# A helical minibinder against a lipocalin-like protein

The starting design, a 72-residue minibinder, laid two helices across the β-strands of its target, a lipocalin-like domain-containing protein from Hyphomicrobiales. All structures were computed, and the binding changes reported here came from a prediction model's rating of each interface, not from measurement.

Target: MKGLLFAAVVAAGLAPSVTRADEGADFIAKLSGSWTGSGSITASGGEAPAATTCRLQGAPAGASITVTGKCDGAAKGANLAVQLTWSGDQKTFVGTFQGGAEAGTASLSGRLSGNSLVMQVTSQNGAVSTLTLTVSGANRLSLAVSGKDSKSGKPVQYVSLGLAKG

Starting design: SDPERALRRAMQKFQRFLKKLLKKQEKLMKSLDENDSSTDEIQREFQKFWRRNQKELMRLMREIAKAQEAAQ

Co-folded model of the target and the binder:
């Protein structure tokens, strides 16, 4: 907004709120489309990480996006679903994560920082981990889910995917 | 304390809603896996599922935002 109205509003200190609303919509748009790539996924139940290749599709709908796909590897292929909704009022994304039958289900809540969405993942049993979605440039996406092993205290990476558009 | 109680109630409602949603989501994925559903079908079913629940989700998120502003 470059007119006289915007100059008056800036004097009143109201300009920043528009950037926050656009930020969520912009991130949803960047996640849109088809993604292919590889990485590792650890199924629930304590299985070792399996090398995998994945195809994901982001389908926006209003203030939400559904990212679904399938990953194949040494183990039986696993379906993946992430659902995110932007709250302009709270400047947060909230949503859900669903892995395949053994990978579990969780709620998501977090904040956007630039092109990285960092979210707390809370499983049904209360376990907490971190999900990070990063879009780099026009056509690279990384998805990581990590936490700490409750026994050793060491970092554990449950999901690590590097994907490209197409 | 009235604003703080309203915030706590809004958060509890949201948490209960999410808990129910996660159970439904898990059942949906299990059914799609058992039917050997295609990637396109999984996408369509999860989009339908999300559309059915989006209005209530957004209502609850707005309730929390209002309670947060009142408590500050």
């Amino acid at each position: 907004m470059k007119g006289l109205l915007f100059a008056a509003v800036v004097a009143a200190g109201l300009a920043p709120s528009v950037t926050r609303a656009d930020e969520g919509a912009d991130f949803i748009a960047k996640l849109s489309g088809s993604w292919t790539g590889s990485g590792s996924i650890t199924a629930s139940g304590g299985e070792a990480p399996a090398a995998t290749t994945c195809r994901l599709q982001g389908a926006p709908a209003g203030a939400s996006i559904t990212v679904t796909g399938k990953c194949d590897g040494a183990a039986k292929g696993a379906n993946l679903a992430v659902q995110l909704t932007w709250s302009g009022d709270q400047k947060t994304f909230v949503g859900t994560f669903q892995g395949g039958a053994e990978a579990g289900t969780a709620s998501l809540s977090g904040r956007l920082s630039g092109n990285s969405l960092v979210m707390q993942v809370t499983s049904q049993n209360g376990a907490v981990s971190t999900l990070t979605l990063t879009v780099s440039g026009a056509n690279r996406l990384s998805l990581a889910v990590s936490g700490k092993d409750s026994k050793s205290g060491k970092p554990v990476q449950y999901v690590s995917l590097g994907l490209a558009k197409g | 304390s009235d604003p703080e109680r309203a915030l706590r109630r809004a958060m509890q409602k949201f948490q209960r809603f999410l808990k129910k949603l996660l159970k439904k989501q898990e059942k949906l994925m299990k059914s799609l896996d058992e039917n050997d559903s295609s990637t396109d079908e999984i996408q369509r079913e999860f989009q339908k599922f999300w559309r059915r629940n989006q209005k209530e989700l957004m209502r609850l998120m707005r309730e929390i935002a209002k309670a947060q502003e009142a408590a500050q």

On the binder's first helix, Leu22 rested against target Thr96, Ala106, Ser107 and Gln124, while Gln25 hydrogen-bonded to target Thr96, Thr105 and the Phe97 backbone. The second helix placed Phe46, Gln47 and Trp50 on the sheet, and its Arg62 formed a salt bridge with target Asp89. Every mutation below was made in the binder, starting from the running best.

## The sheet and its borders

Variant 1, aspartate 33 to asparagine with tryptophan 50 to methionine, was predicted to weaken binding greatly. Asp33 had hydrogen-bonded to target Asn79. Trp50 had covered target Gln83, Gly95 and Thr96 and hydrogen-bonded to Ser64 and Thr85. No reliable pose emerged. Methionine lacks both the broad ring and its NH donor, a plausible cause, although the two mutations were not separated.

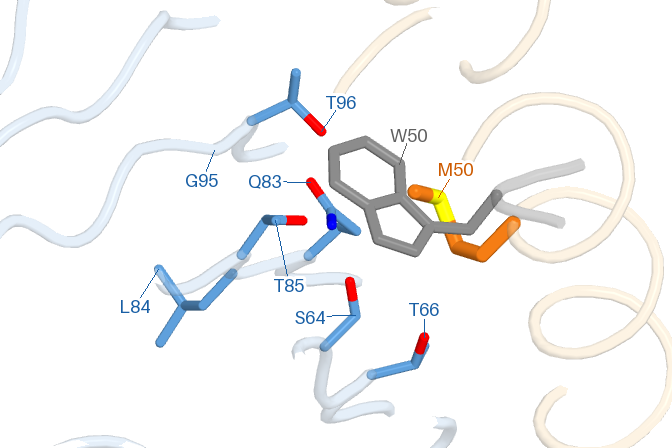
Tryptophan 50 to methionine near target Ser64, Gln83, Thr85 and Thr96, with the old side chain gray, the new one orange and target residues blue. Here and below, any dashes link polar atoms that lie close in one sampled model; the description keeps to bonds found in a majority of the models.

Variant 2, leucine 22 to asparagine with glutamine 47 to leucine, came out far behind in the prediction. It put a polar group into the packing contact around target Ala106 and removed the amide that bonded to the backbone of target Ala59. Either could explain why the model no longer placed the binder with confidence.

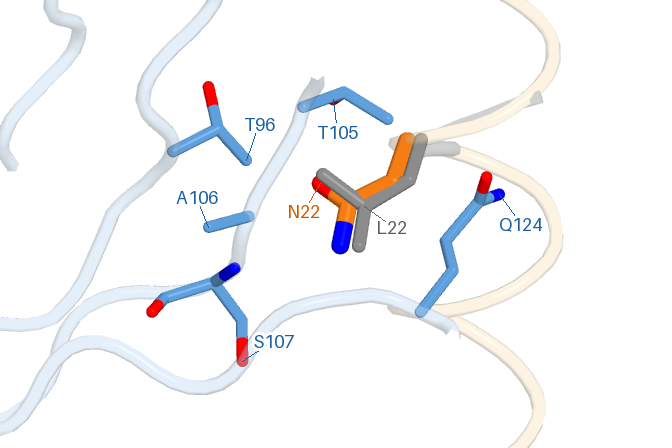
Leucine 22 to asparagine, overlaid on the earlier pose, near target Thr96, Ala106, Ser107 and Gln124.

Variant 3, threonine 39 to histidine, was predicted to be neutral. Threonine had no consistent partner, whereas histidine leaned against target Arg55. Hydrogen bonds to target Gln57, Ala59 and Ser64 disappeared, perhaps offsetting the new contact. The starting design remained the running best.

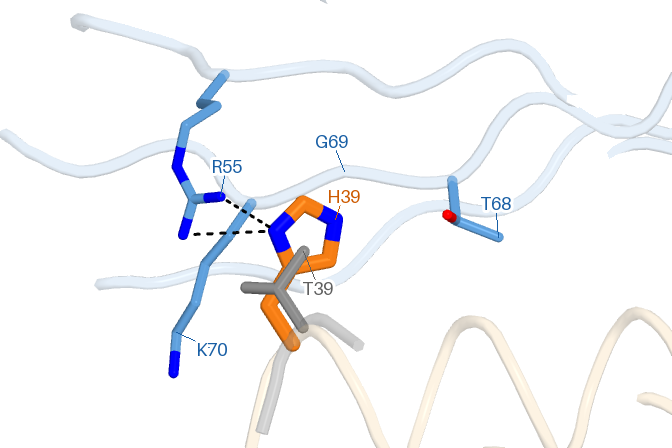
Threonine 39 to histidine near target Arg55, Thr68 and Lys70.

## The far end of the second helix

Variant 4, leucine 57 to methionine, was predicted to strengthen binding and became the running best. Leucine had packed against target Thr85 and Val94, which methionine only grazed. Elsewhere, binder Met29 and Asp33 gained contacts with the target's Gly99–Ala101 loop, while binder Gln43 and Gln47 lost hydrogen bonds. The flexible side chain may have let the helices settle differently, but the local contacts did not explain the gain.

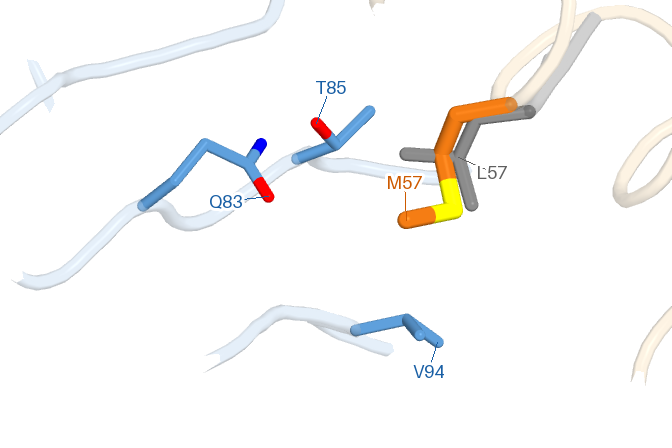
Leucine 57 to methionine near target Gln83, Thr85 and Val94.

Variant 5, aspartate 40 to glutamate with methionine 61 to leucine, came out ahead in the prediction, and both mutations were kept. Neither acid at position 40 held a target contact. Leu61 retained methionine's packing on target Val94 but gave up Thr85 and Ser87. Glutamate generally suits a helix better than aspartate, though neither mutation could be credited individually.

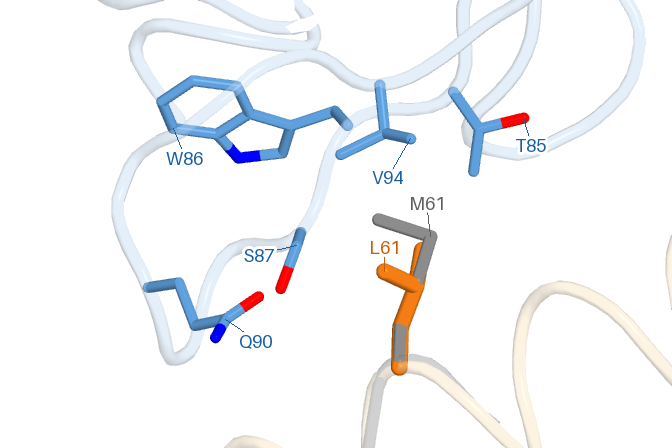
Methionine 61 to leucine near target Thr85, Ser87 and Val94.

## The strand edge around target Ser123

Variant 6, leucine 18 to arginine with arginine 51 to glutamine, was superior by the score and became the running best. Leu18 had by then only skimmed target Thr96 and Ser107. Arginine lay against Ser107 and hydrogen-bonded to the backbone of target Thr122 and Ser123, as suits a long hydrogen-bond donor. Binder Gln25 also gained bonds to target Gln83 and Thr105. Position 51 had no steady contact before or after, so Arg18 was the likelier contributor, though it was not tested alone.

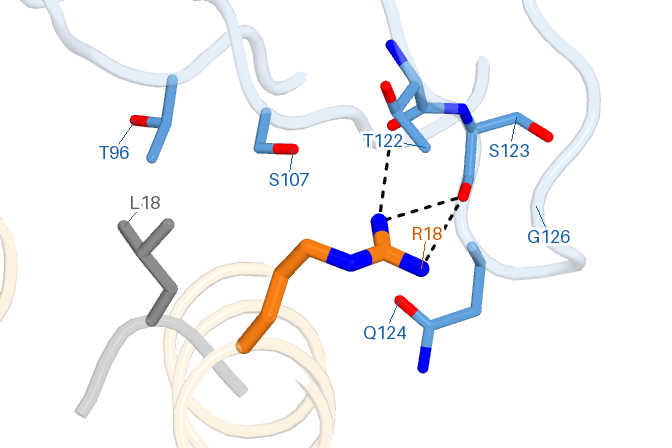
Leucine 18 to arginine near target Ser107, Thr122 and Ser123.

## The centre of the sheet

Variant 7, phenylalanine 46 to leucine with glutamine 54 to glutamate, was predicted to be strongly deleterious and yielded no dependable pose. Phe46 had spanned target Ala81, Gln83 and Gln98, while Gln54 had lightly brushed target Thr85. The smaller side chain, the added charge near the sheet, or their combination may have been responsible.

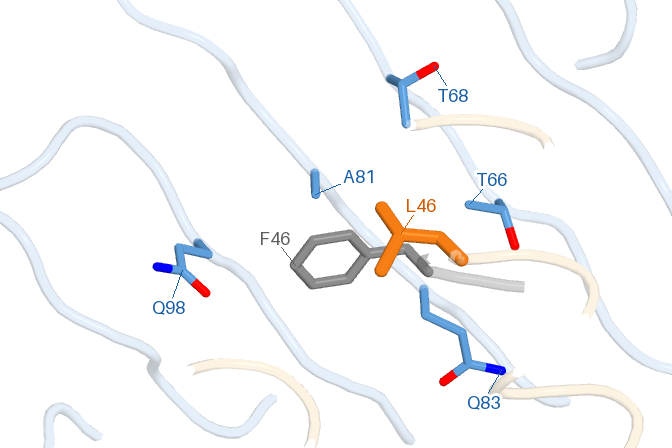
Phenylalanine 46 to leucine near target Ala81, Gln83 and Gln98.

Variant 8, glutamine 25 to threonine with phenylalanine 49 to asparagine, was inferior by the score. Gln25 had hydrogen-bonded to target Gln83, Thr96, Thr105 and the Phe97 backbone, whereas threonine kept only the packing against Gln98. Position 49 stayed in marginal contact with target Gln83. Threonine was probably too short to sustain the network, although losing Phe49 might also have loosened the binder's own packing.

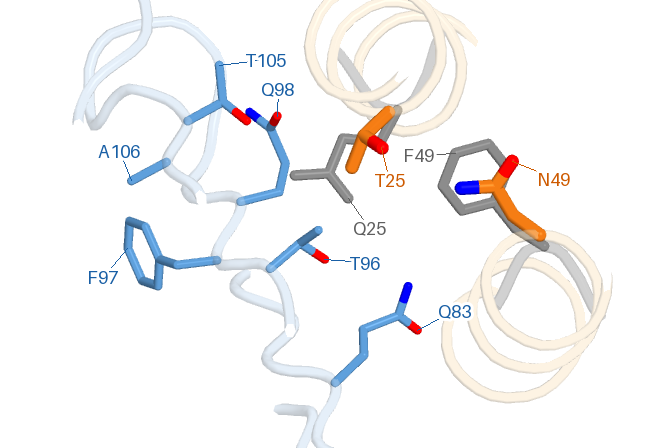
Glutamine 25 to threonine and phenylalanine 49 to asparagine near target Gln83, Thr96, Gln98 and Thr105.

Variant 9, phenylalanine 46 to isoleucine with methionine 57 to isoleucine, fell far behind in the prediction, and its placement was uncertain. The ring over target Ala81, Gln83 and Gln98 was gone, as was a methionine that only faintly met target Gly95, Ser107 and Leu108. Two β-branched side chains, which suit helices less well, may have compounded the loss of packing.

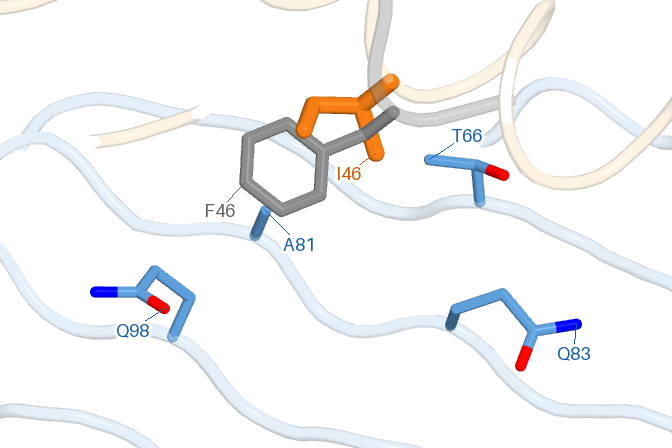
Phenylalanine 46 to isoleucine near target Ala81, Gln83 and Gln98.

## The face of the first helix

Variant 10, lysine 19 to methionine with glutamate 26 to histidine, was predicted to be very harmful. Position 19 lost a faint contact with target Gln124, and position 26 kept its backbone-mediated hydrogen bond with target Gln98. These small local changes did not account for the drop. It may instead have reflected binder Arg18 releasing target Thr122 and Ser123, and binder Gln25 releasing target Gln83.

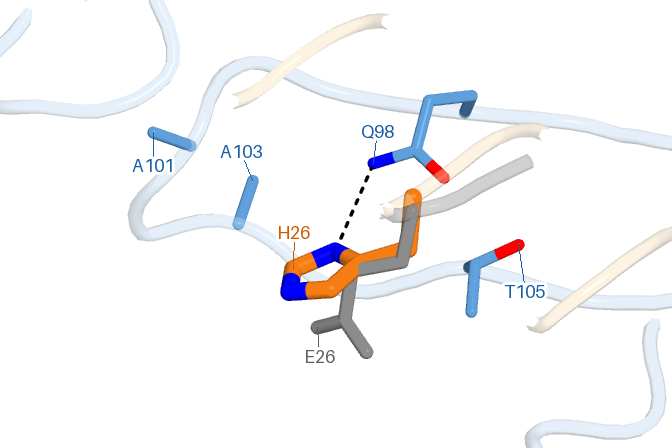
Glutamate 26 to histidine near target Gln98, Ala101 and Thr105.

Variant 11, leucine 22 to valine with leucine 61 to phenylalanine, was far inferior by the score. Leu22 had packed against target Ala106 and Gln124, and Leu61 against target Val94. With one contact shortened and the other enlarged, the model could not settle on a pose.

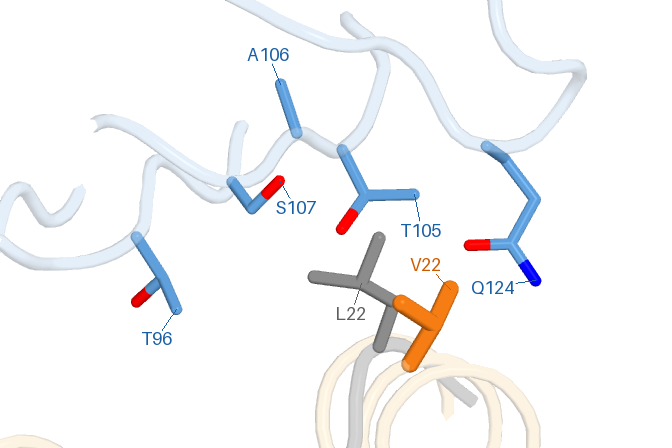
Leucine 22 to valine, overlaid on the earlier pose, near target Thr96, Ala106 and Gln124.

Variant 12, glutamine 25 to leucine with phenylalanine 46 to leucine, was predicted to weaken binding. Leu25 packed against target Gln98 and Thr105 but could form none of glutamine's side-chain hydrogen bonds, and binder Arg18 lost its bonds to the target backbone. Leu46 kept target Gln83, exchanging Ala81 and Gln98 for Thr66. Because a pose survived here, Leu46 alone probably did not explain the steeper fall of variant 7, which cast suspicion on Glu54.

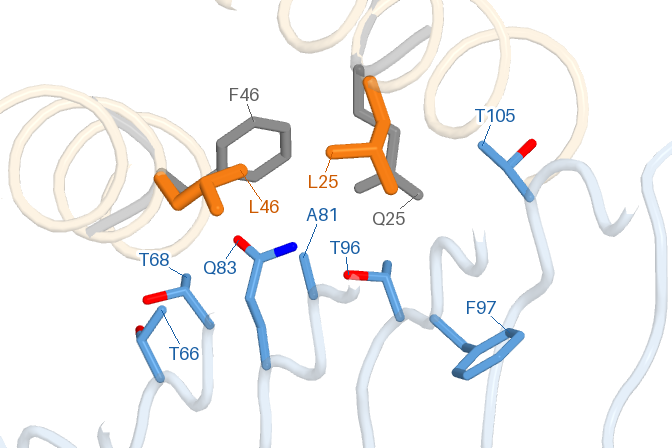
Glutamine 25 to leucine and phenylalanine 46 to leucine near target Thr66, Gln83, Thr96 and Thr105.

Variant 13, leucine 21 to threonine with leucine 22 to histidine, came out far behind in the prediction. Position 21 lost its slight contact with target Thr96. His22 hydrogen-bonded to that residue and packed against target Thr105 and Ser107 in place of Ala106 and Gln124. The binder shifted, and its bonds from Arg18 to target Thr122 and Ser123 and from Gln25 to target Gln83 broke. The new hydrogen bond apparently did not compensate.

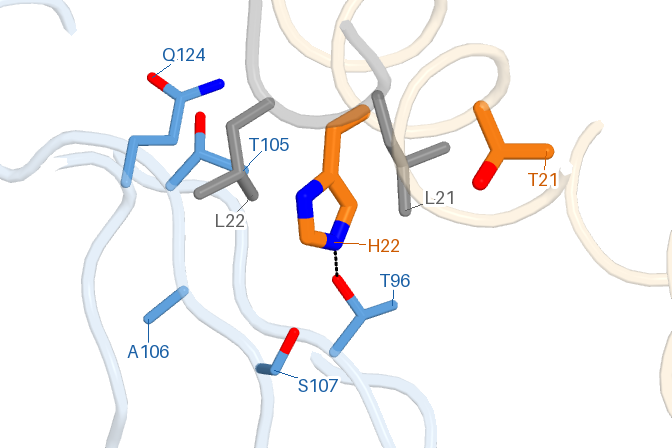
Leucine 22 to histidine and leucine 21 to threonine near target Thr96, Thr105 and Ser107.

## Contacts around target Ala59, Ala106 and Asp89

Variant 14, glutamine 25 to methionine with glutamine 47 to glutamate, was predicted to be highly deleterious, leaving no trustworthy pose. Methionine could not reproduce the network around target Thr96. Gln47 had packed against target Thr66 and bonded to the Ala59 backbone. If that partner was the carbonyl, a carboxylate would have had no hydrogen to donate to it.

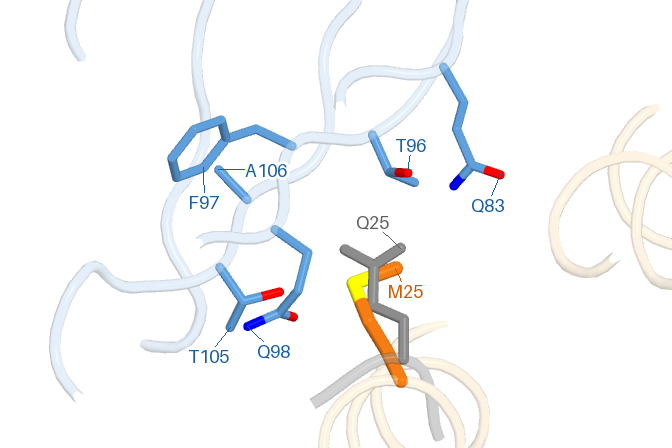
Glutamine 25 to methionine, overlaid on the earlier pose, near target Gln83, Thr96, Phe97 and Thr105.

Variant 15, glutamine 47 to histidine, was by itself predicted to weaken binding sharply, and the pose became unreliable. Histidine can donate a hydrogen bond, but its shorter, stiffer side chain presumably could not reach the backbone of target Ala59 while lying against Thr66. The site seemed to require glutamine's geometry as well as its polarity.

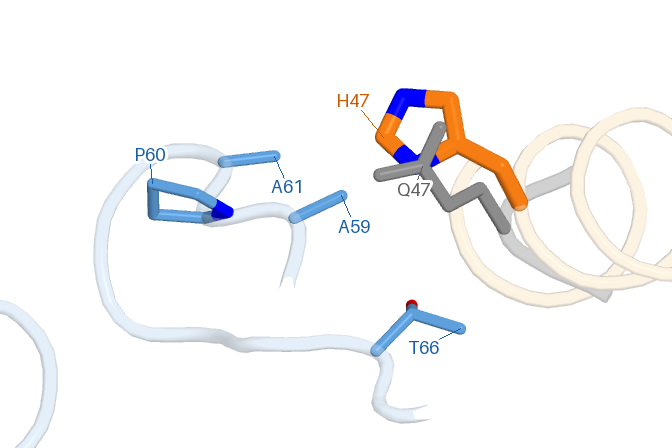
Glutamine 47 to histidine near target Ala59, Pro60 and Thr66.

Variant 16, leucine 22 to valine alone, was far inferior by the score and also lacked a well-defined pose. Valine is hydrophobic but shorter and β-branched, so it probably failed to fill the space against target Ala106 and Gln124. This mutation was enough to account for variant 11, leaving the effect of Phe61 unknown.

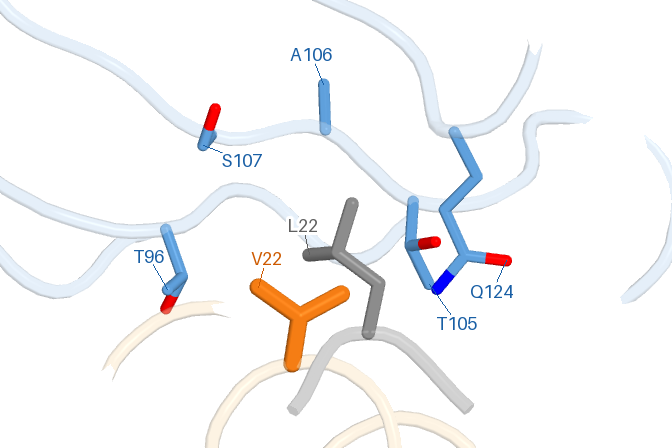
Leucine 22 to valine near target Ala106, Ser107 and Gln124.

Variant 17, glutamine 47 to glutamate with arginine 62 to aspartate, was predicted to be severely harmful, with no convincing placement. It removed the amide at target Ala59 and replaced the salt-bridge partner of target Asp89 with a like charge. Both changes were chemically unfavorable, but their shares could not be separated.

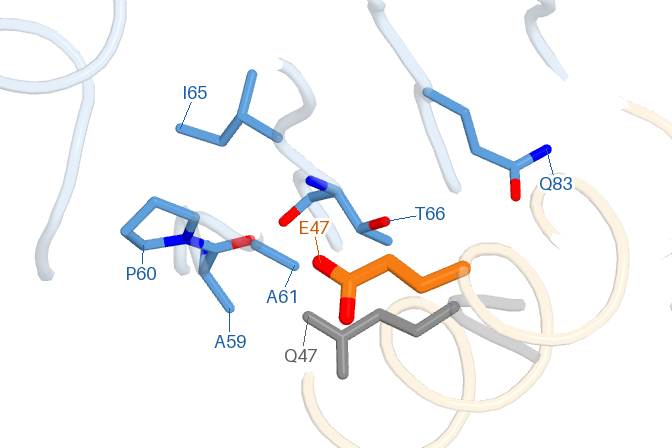
Glutamine 47 to glutamate, overlaid on the earlier pose, near target Ala59, Pro60 and Thr66.

## The overall best design

Variant 6 was the overall best, finishing far ahead of the start in the prediction, with a confidently modelled interface. It carried leucine 18 to arginine, aspartate 40 to glutamate, arginine 51 to glutamine, leucine 57 to methionine and methionine 61 to leucine.

Final design: SDPERALRRAMQKFQRFRKKLLKKQEKLMKSLDENDSSTEEIQREFQKFWQRNQKEMMRLLREIAKAQEAAQ

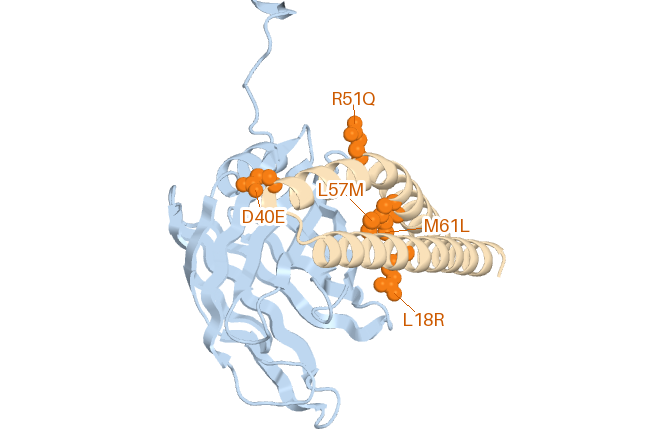
The whole final complex, with the target pale blue, the binder pale orange and the side chains that differ from the start as orange spheres.

## What the target asks of a binder

The predictions favored an unchanged centre with adjustments around its rim. The clearest preferences, supported by single mutations, were binder Leu22 against target Ala106 and Gln124, binder Gln47 at the target's Ala59 backbone, and methionine over leucine at binder position 57.

Paired mutations suggested further preferences. The target's polar patch of Gln83, Thr96 and Thr105 favored a long amide at binder position 25, and the sheet around Gln83 favored aromatic rings at positions 46 and 50. The target backbone at Thr122 and Ser123 suited arginine at position 18, target Val94 suited leucine at 61, and target Asp89 suited a positive charge at 62.

The predictions argued against shortening binder Leu22 or making it polar, replacing Gln25 or Gln47, shrinking the aromatic side chains, and adding acids at positions 54 or 62. A new contact was not reliably helpful when established hydrogen bonds were lost along with it.